Stepwise substitutions in a nanobody directed at a Proteinivorax DUF503 protein

The starting design was a nanobody (VHH) modelled against one helix and the adjoining loop and strands of a DUF503 domain-containing protein from Proteinivorax. All structures and binding outcomes described here were computed, and no affinity measurements support them.

Target sequence: MRVLYLEMDFKIYQCESLKVKRNISNSLAEKLRNKFNVSVAQKHFPNQKNKFMLGICSVSINLQQLDKLRQRIVNYIDNSEHEIEVDAIHHEIL

Starting nanobody: EVQLVESGGGLVQAGGSLRLSCVASGIDNWKSNVAWYRQPPGNERDWVATIGRRITDYADSVKGRFTVSRDNAKNTLYLQMNSLEPEDTATYYCWDFDRDIWGQGTLVTVSS

Computed backbone of the complex, before any changes:
Amino acid sequence: MRVLYLEMDFKIYQCESLKVKRNISNSLAEKLRNKFNVSVAQKHFPNQKNKFMLGICSVSINLQQLDKLRQRIVNYIDNSEHEIEVDAIHHEIL
Amino acid sequence: EVQLVESGGGLVQAGGSLRLSCVASGIDNWKSNVAWYRQPPGNERDWVATIGRRITDYADSVKGRFTVSRDNAKNTLYLQMNSLEPEDTATYYCWDFDRDIWGQGTLVTVSS
Repeated sequence: MRVLYLEMDFKIYQCESLKVKRNISNSLAEKLRNKFNVSVAQKHFPNQKNKFMLGICSVSINLQQLDKLRQRIVNYIDNSEHEIEVDAIHHEIL
Repeated sequence: EVQLVESGGGLVQAGGSLRLSCVASGIDNWKSNVAWYRQPPGNERDWVATIGRRITDYADSVKGRFTVSRDNAKNTLYLQMNSLEPEDTATYYCWDFDRDIWGQGTLVTVSS
């Protein structure tokens, strides 16, 4: 069994509201779960109102399917209508 | 029907440079999110780089040496490869995520 772990760091342009940040993070996490049937964890930083992190994982016996899934997730976020930047992407296939 | 055709591969010495092209035909205004993959001899395809609307990302093994770009007016994706190493020897493919289509590939051979 192989596991994809994908970690993405986000910055919301000119966001000074924790509520707006949490709404965007919740929206992305729920859409990712529904569209790709993946597990998603959200991480927020107490002193950074415009940044959050998503941790995403999936399991498969097929390494190529996990790589394609990773690319489809990145593509989906790239086409999101939210005004977000992706500061960092990290992935591992375990 | 949309087709992808890679070109620009060839034989190059280690430390050299090549620029690969991926041209989309059968479509106007090609703006899909696309990636470069490579298949070393006897191995599986490995991801190299991705370019989308606002995200560009590279595999650790090529970061700093390879640059992906696109010219939407020419429906062309580029991969600039600098500081080539023998380990970069592979057939290079482009992949359109939105259409789930691949090119036929272009061979890059890096000799010592």

Numbering is sequential along each chain and follows no antibody scheme. The binder's CDR2 met the end of the helix, where Arg53, Arg54 and Ile55 gathered around target Asp78. Further along the helix, binder Asn33, Thr50, Trp95 and Phe97 engaged the stretch around target Gln71 and Asn75. In the framework, Tyr37 and Glu44 hydrogen-bonded to target Asp67 and Gln64, respectively, and Trp47 lay against target Arg70, Gln71 and His91. Each step altered the best binder so far, termed the incumbent, and was compared with it.

Step 1. Arginine 54 in CDR2 was changed to aspartate. The arginine had rested on target Asp78 and hydrogen-bonded to the backbone of target Asp78, Ser80, His82 and Ile84. Modelling suggested that the binder lost affinity, and no reliable pose emerged. Backbone carbonyls at the end of a helix suit a positive hydrogen-bond donor, so a short acid was probably a poor match.

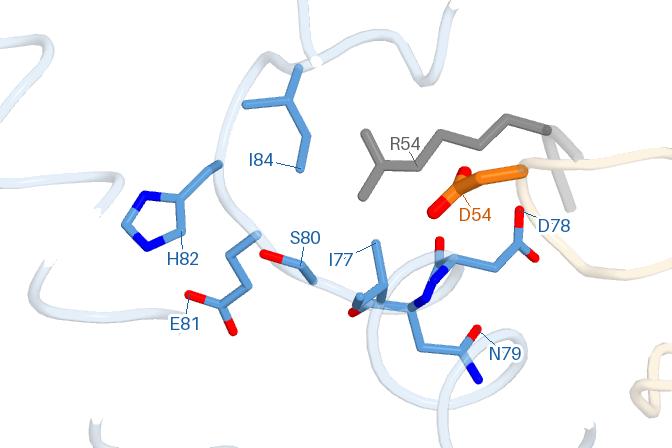
Arginine 54 to aspartate, overlaid on the earlier pose near target Asp78, Ser80, His82 and Ile84, with the old side chain gray, the new one orange and target residues blue. Here and below, any dashes link polar atoms that lie close in one sampled model; the description keeps to bonds found in a majority of the models.

Step 2. Isoleucine 55 in CDR2, which lay against target Val74, Asp78 and Val86, became leucine. Predicted binding held steady, and the incumbent was kept. Leucine retained the Asp78 and Val86 contacts but not Val74, while binder Asn33 and Arg54 lost hydrogen bonds to target Asp78 and Ser80, respectively. A branched hydrocarbon of equal size apparently served well enough.

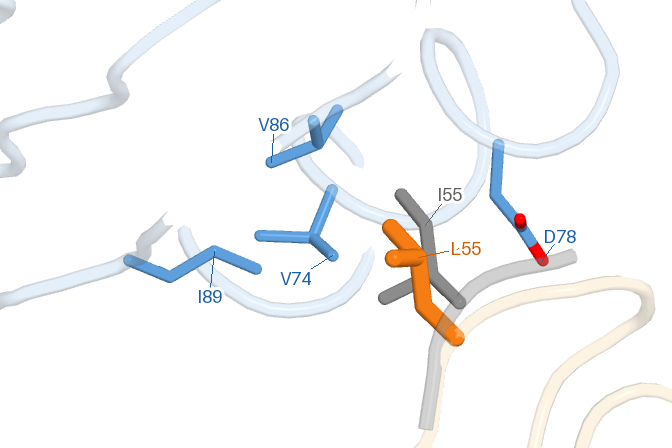
Isoleucine 55 to leucine, with target Val74, Asp78, Val86 and Ile89.

Step 3. Glycine 52 in CDR2, which only grazed target Asp78, was replaced by aspartate. Carrying this substitution, the binder was predicted to bind worse than the incumbent and could not be placed with confidence. A side chain here may have crowded the helix, with charge repulsion from Asp78 possibly adding to the cost.

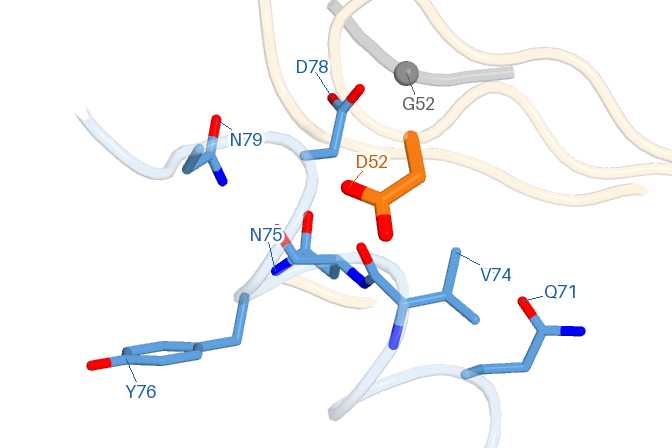
Glycine 52 to aspartate, overlaid on the earlier pose near target Asn75, Asp78 and Asn79.

Step 4. Aspartate 57 in CDR2 was changed to serine, and tryptophan 95 in CDR3 to glutamate. The aspartate had touched target Ile89, and the tryptophan target Lys68 and Gln71. The pair left a stronger predicted binder, which became the incumbent. Ser57 had no persistent contact, whereas Glu95 formed a salt bridge with target Lys68. Binder Arg54 gained a salt bridge to target Asp78, and binder Tyr37 a hydrogen bond to target Gln71, although binder Asn33 lost its bond to Asp78. Charge pairing or removal of an acid beside nonpolar Ile89 could have helped, but neither substitution was tested alone.

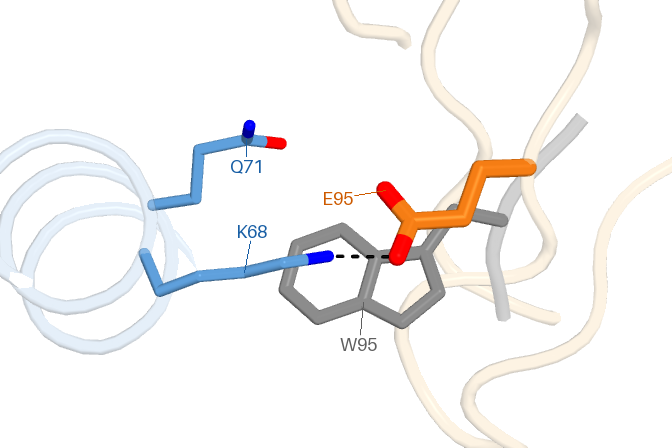
Tryptophan 95 to glutamate, with target Lys68 and Gln71.

Step 5. Isoleucine 55, still against target Val74, Asp78 and Val86, was changed to methionine. The target was then expected to be bound far worse than by the incumbent, and no dependable pose was found. Since leucine had been tolerated, the site seemed to prefer a compact, branched side chain to a longer, flexible one.

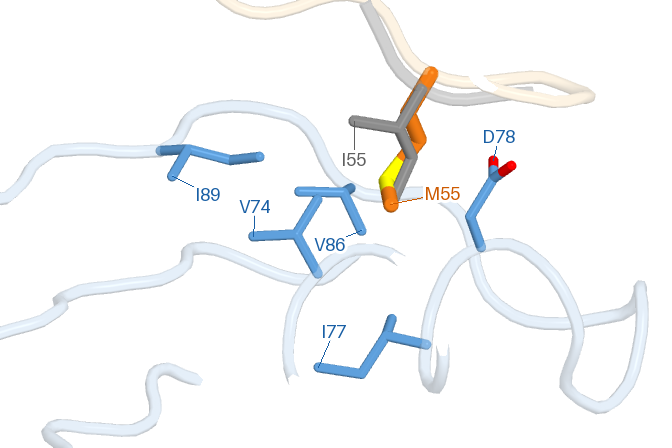
Isoleucine 55 to methionine, with target Val74, Ile77, Asp78 and Val86.

Step 6. Glycine 52, at the edge of target Asp78, became tyrosine, and aspartate 100 in CDR3, which had no lasting target contact, became glutamate. Modelling suggested a large loss of affinity, with the binding mode unresolved. A ring in place of glycine plausibly collided with the helix, though a contribution from Glu100 could not be excluded.

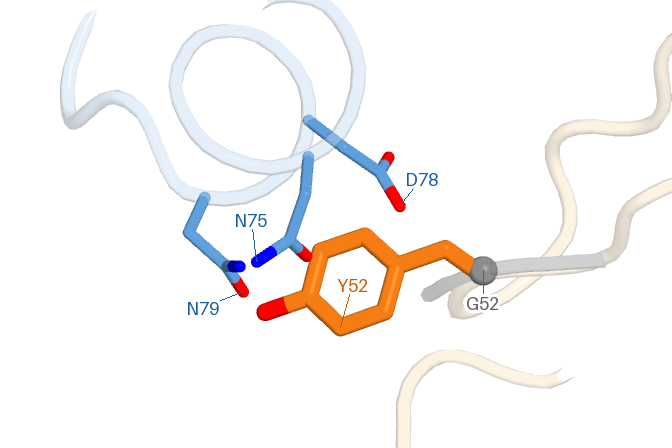
Glycine 52 to tyrosine, overlaid on the earlier pose near target Asn75, Asp78 and Asn79.

Step 7. Glycine 52 and arginine 53 were both changed to lysine. The glycine had brushed target Asp78, and the arginine had hydrogen-bonded to target Asp78 and Asn79. For this pair, predicted binding was far lower and the pose uncertain. Positive charge at position 52 brought no evident benefit near Asp78, consistent with a shortage of room, although the effect of Lys53 was not separated.

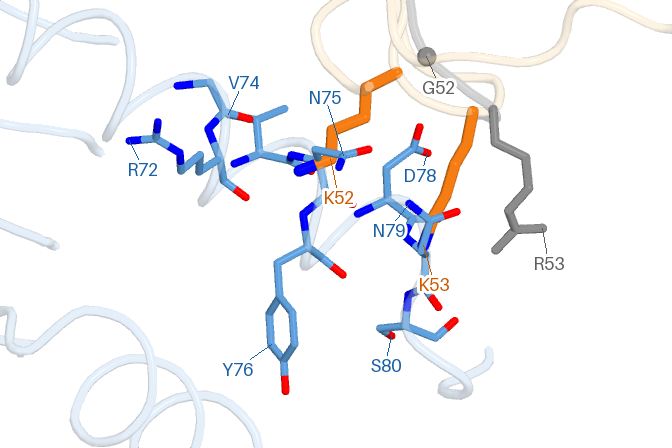
Glycine 52 and arginine 53 to lysine, overlaid on the earlier pose near target Asn75, Asp78 and Asn79.

Step 8. Phenylalanine 97 in CDR3, which covered target Lys68, Gln71 and Arg72, was changed to aspartate. Carrying aspartate, the binder was computed to bind worse than the incumbent, and it lacked a well-defined pose. Despite their charged tips, lysine and arginine have hydrocarbon stems, which the ring probably covered better than a small acid could.

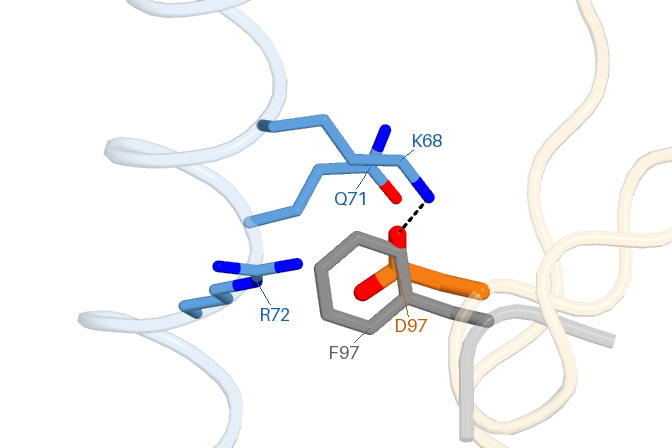
Phenylalanine 97 to aspartate, with target Lys68, Gln71 and Arg72.

Step 9. Arginine 53, hydrogen-bonded to target Asp78 and Asn79, became leucine, and aspartate 98 in CDR3, in marginal contact with target Asn75, became asparagine. These substitutions left an about equally good predicted binder and were not carried forward. Leu53 kept only the bond from its backbone to Asp78, Asn98 remained peripheral, and binder Arg54 gained a bond to the backbone of target Glu81. The Arg53 side chain therefore appeared dispensable, at least in this combination.

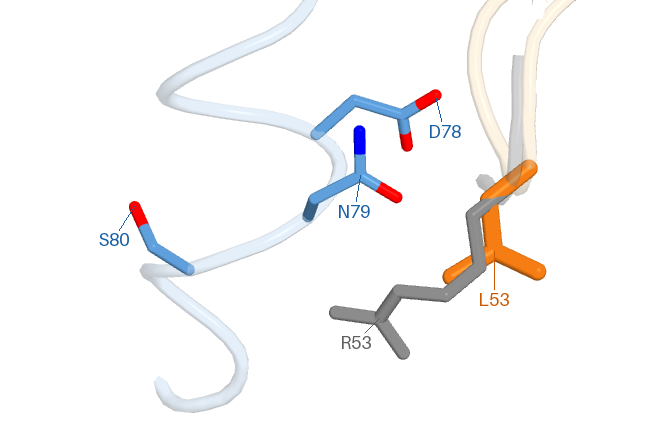
Arginine 53 to leucine, with target Asp78, Asn79 and Ser80.

Step 10. Phenylalanine 97, lying over target Lys68, Gln71 and Arg72, was changed to tyrosine, and aspartate 98, just touching target Asn75, to alanine. Following these substitutions, the target was predicted to be bound worse than by the incumbent. Tyr97 hydrogen-bonded to Gln71 and lay against Gln71 and Asn75, while Ala98 made no steady contact. Binder Glu95 lost its salt bridge to Lys68. The new hydrogen bond may not have compensated for the contacts given up, though either substitution could have been responsible.

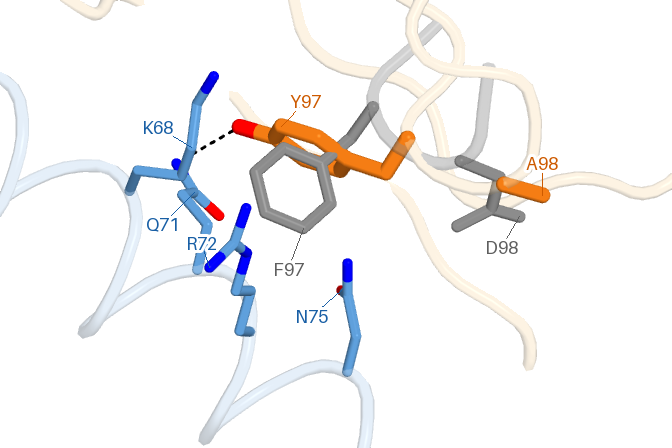
Phenylalanine 97 to tyrosine and aspartate 98 to alanine, with target Lys68, Gln71, Arg72 and Asn75.

Step 11. Asparagine 33 in CDR1 was changed to leucine, and glutamate 95 back to tryptophan. The asparagine had hydrogen-bonded to target Asn75, and the glutamate had paired with target Lys68. Modelling suggested a large gain in affinity, and this variant became the incumbent. Leu33 rested on target Val74 and Asn75, and Trp95 on target Gln71. Binder Ile55 now also reached target Ile77, and binder Ser57 touched target Ile89. The salt bridges from binder positions 54 and 95 both disappeared, suggesting that nonpolar coverage of the helix mattered more, although the credit could not be divided between the substitutions.

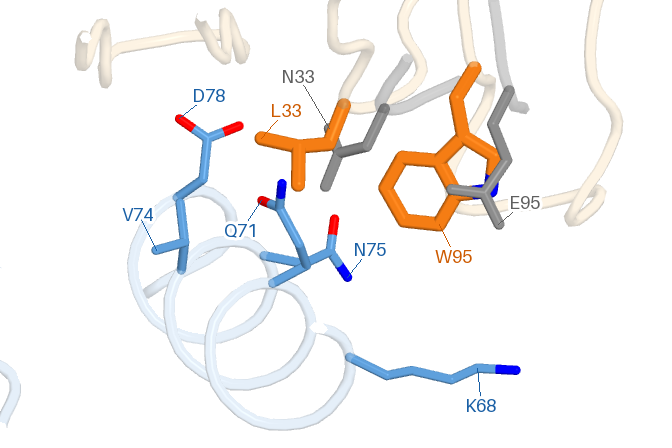
Asparagine 33 to leucine and glutamate 95 to tryptophan, with target Lys68, Gln71, Val74 and Asn75.

Step 12. Arginine 54 became isoleucine, and isoleucine 55 became methionine. The arginine had bonded to the target backbone at Asp78, Ser80, His82 and Ile84, and the isoleucine had lain against target Val74, Ile77, Asp78 and Val86. For this pair, computed binding was far lower. Ile54 nestled against target Ile77, Asp78, Ile84 and Val86 and formed a backbone hydrogen bond with Val86. Met55 kept its predecessor's packing partners but lost the bond from its backbone to Asp78. Nonpolar contact probably could not replace the arginine's hydrogen bonds, though methionine had also been unfavorable alone.

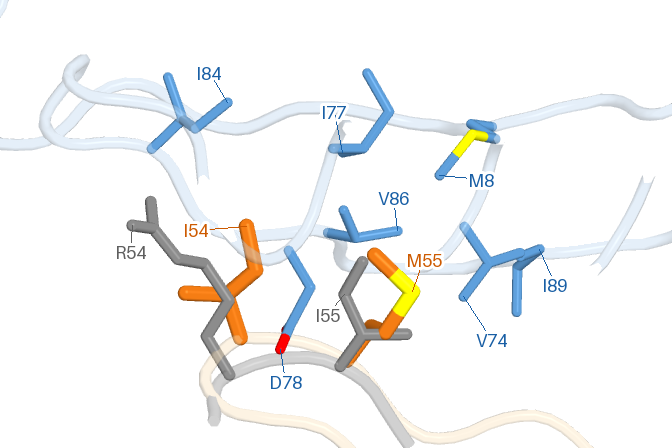
Arginine 54 to isoleucine and isoleucine 55 to methionine, with target Val74, Ile77, Asp78, Ile84 and Val86.

Step 13. Leucine 33, against target Val74 and Asn75, was changed to valine, and arginine 53, bonded to target Asp78 and Asn79, to glutamate. Carrying both, the binder was predicted to bind far worse than the incumbent, with no trustworthy pose. Valine may have been too short to reach the helix, or glutamate may have been repelled by Asp78.

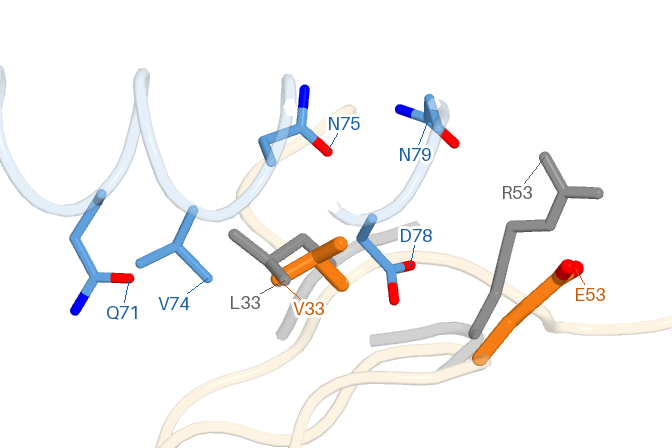
Leucine 33 to valine and arginine 53 to glutamate, with target Val74, Asn75, Asp78 and Asn79.

Step 14. Arginine 54, bonded to the target backbone around the helix end, became glutamate, and aspartate 98, on the fringe of target Asn75, became tyrosine. The substitutions left a much weaker predicted binder whose placement was uncertain. As in step 1, an acid was probably unsuited to the backbone carbonyls, but the role of Tyr98 remained unknown.

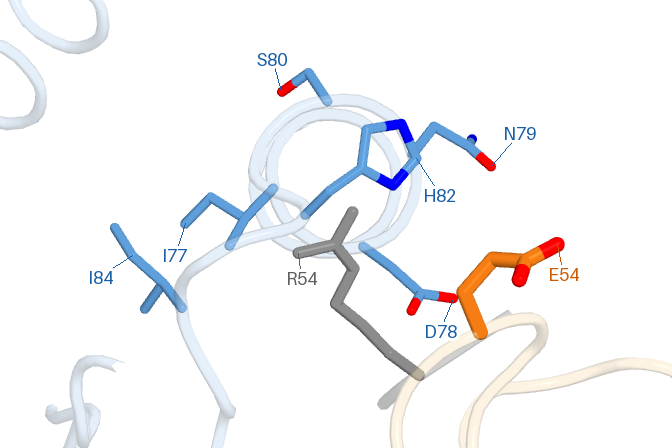
Arginine 54 to glutamate, with target Asp78, Ser80, His82 and Ile84.

Step 15. Leucine 33, in contact with target Val74 and Asn75, was changed to phenylalanine, and glycine 52, skirting target Asp78, to histidine. The target was then expected to be bound far worse than by the incumbent, and no convincing complex was obtained. Either ring could have crowded the helix, and the result matched the earlier replacements of Gly52.

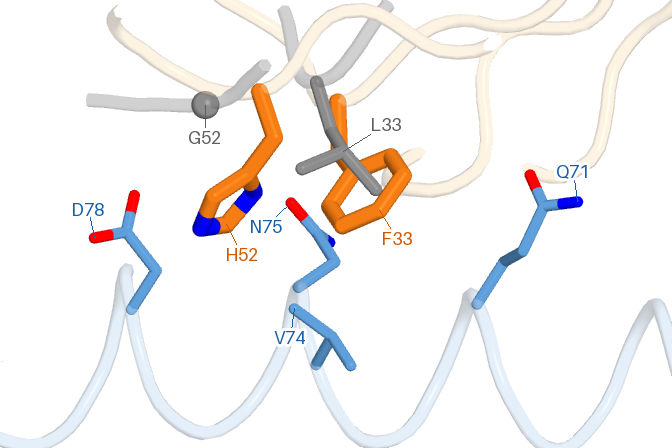
Leucine 33 to phenylalanine and glycine 52 to histidine, with target Gln71, Val74, Asn75 and Asp78.

Step 16. Arginine 54, with its bonds to the backbone of target Asp78, Ser80, His82 and Ile84, was changed to lysine. Modelling suggested that the binder lost affinity. Lysine still rested on Asp78 and bonded to the backbone of Ser80 and His82, but no longer to that of Asp78 or Ile84. Positive charge alone thus seemed insufficient, probably because arginine's broad guanidinium group can span more acceptors.

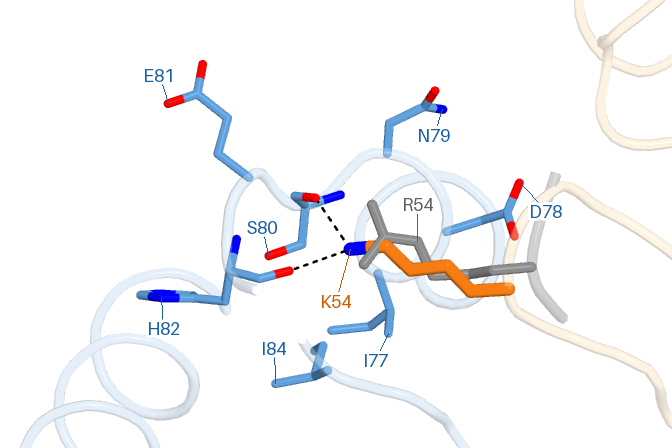
Arginine 54 to lysine, with target Asp78, Ser80, His82 and Ile84.

Step 17. Serine 57, which touched target Ile89, became asparagine. Predicted binding was essentially unchanged, and the incumbent stayed. Asparagine likewise touched only Ile89, so one small polar residue apparently did as well as another.

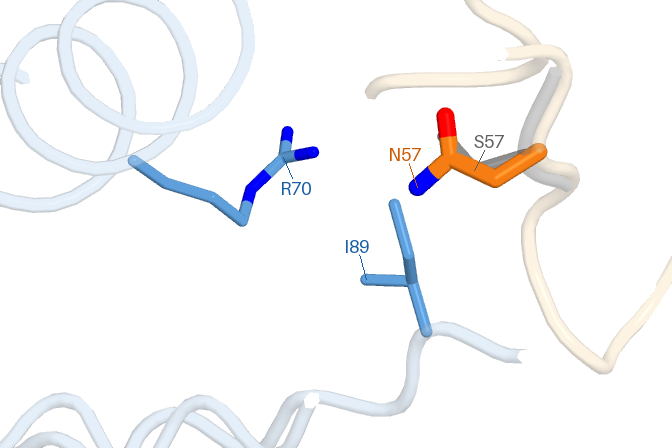
Serine 57 to asparagine, with target Arg70 and Ile89.

Step 18. Serine 57, beside target Ile89, was changed to glutamate. Carrying glutamate, the binder was computed to bind much like the incumbent, which was retained. Glu57 kept the Ile89 contact and added a salt bridge to target Arg70 and a hydrogen bond to target His91. The cost of removing water from these charged groups may have offset the new bonds.

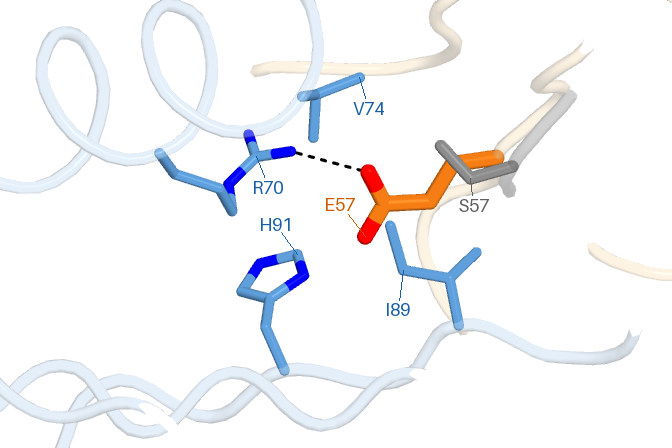
Serine 57 to glutamate, with target Arg70, Ile89 and His91.

Step 19. Serine 57, whose partner was target Ile89, was changed to tyrosine. This left a stronger predicted binder, which became the incumbent. Tyr57 lay against target Val74 and Ile89 and hydrogen-bonded to target Arg70 and Gln71, while binder Arg54 added a bond to the backbone of target Ile77. The ring probably covered nonpolar surface that serine, asparagine and glutamate had left open, with its hydroxyl suiting the polar rim.

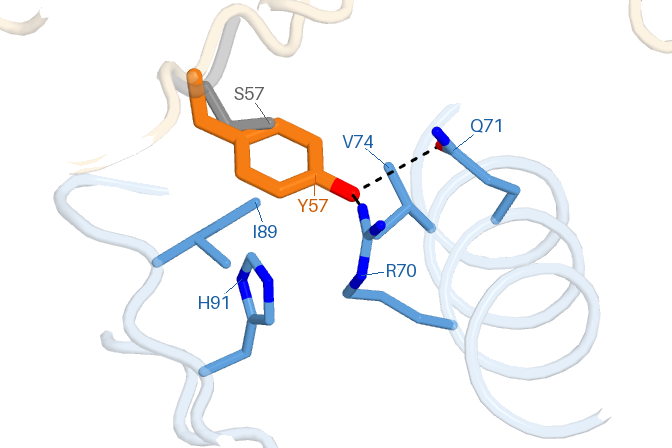
Serine 57 to tyrosine, with target Arg70, Gln71, Val74 and Ile89.

The design from step 19 was the best overall, with a confidently modelled interface and far better predicted binding than the start. Its net substitutions were asparagine 33 to leucine and aspartate 57 to tyrosine.

Final nanobody: EVQLVESGGGLVQAGGSLRLSCVASGIDNWKSLVAWYRQPPGNERDWVATIGRRITYYADSVKGRFTVSRDNAKNTLYLQMNSLEPEDTATYYCWDFDRDIWGQGTLVTVSS

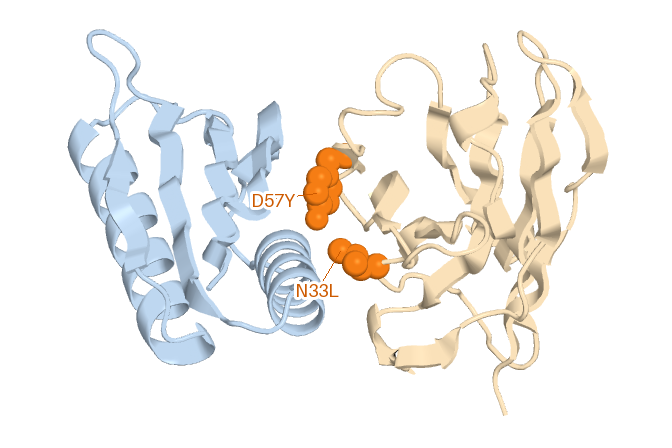
The whole final complex, with the target pale blue, the binder pale orange and the side chains that differ from the start as orange spheres.

Overall, the predictions favored a binder that anchored the end of the target helix and covered the nonpolar surface formed by target Val74, Ile77, Val86 and Ile89. The anchor was arginine at binder position 54, bonded to the target backbone around Asp78 and the following loop. Coverage came from binder Leu33, a branched residue at 55 (isoleucine or leucine) and Tyr57. Binder Trp95 and Phe97 lay along the helix near target Gln71, while the untested Tyr37, Trp47 and Thr50 supplied further contacts. The predictions favored keeping glycine at binder position 52, although only one replacement was tested alone. They disfavored acids or lysine at 54, methionine at 55 and aspartate at 97, and an added salt bridge did not by itself guarantee better modelled binding.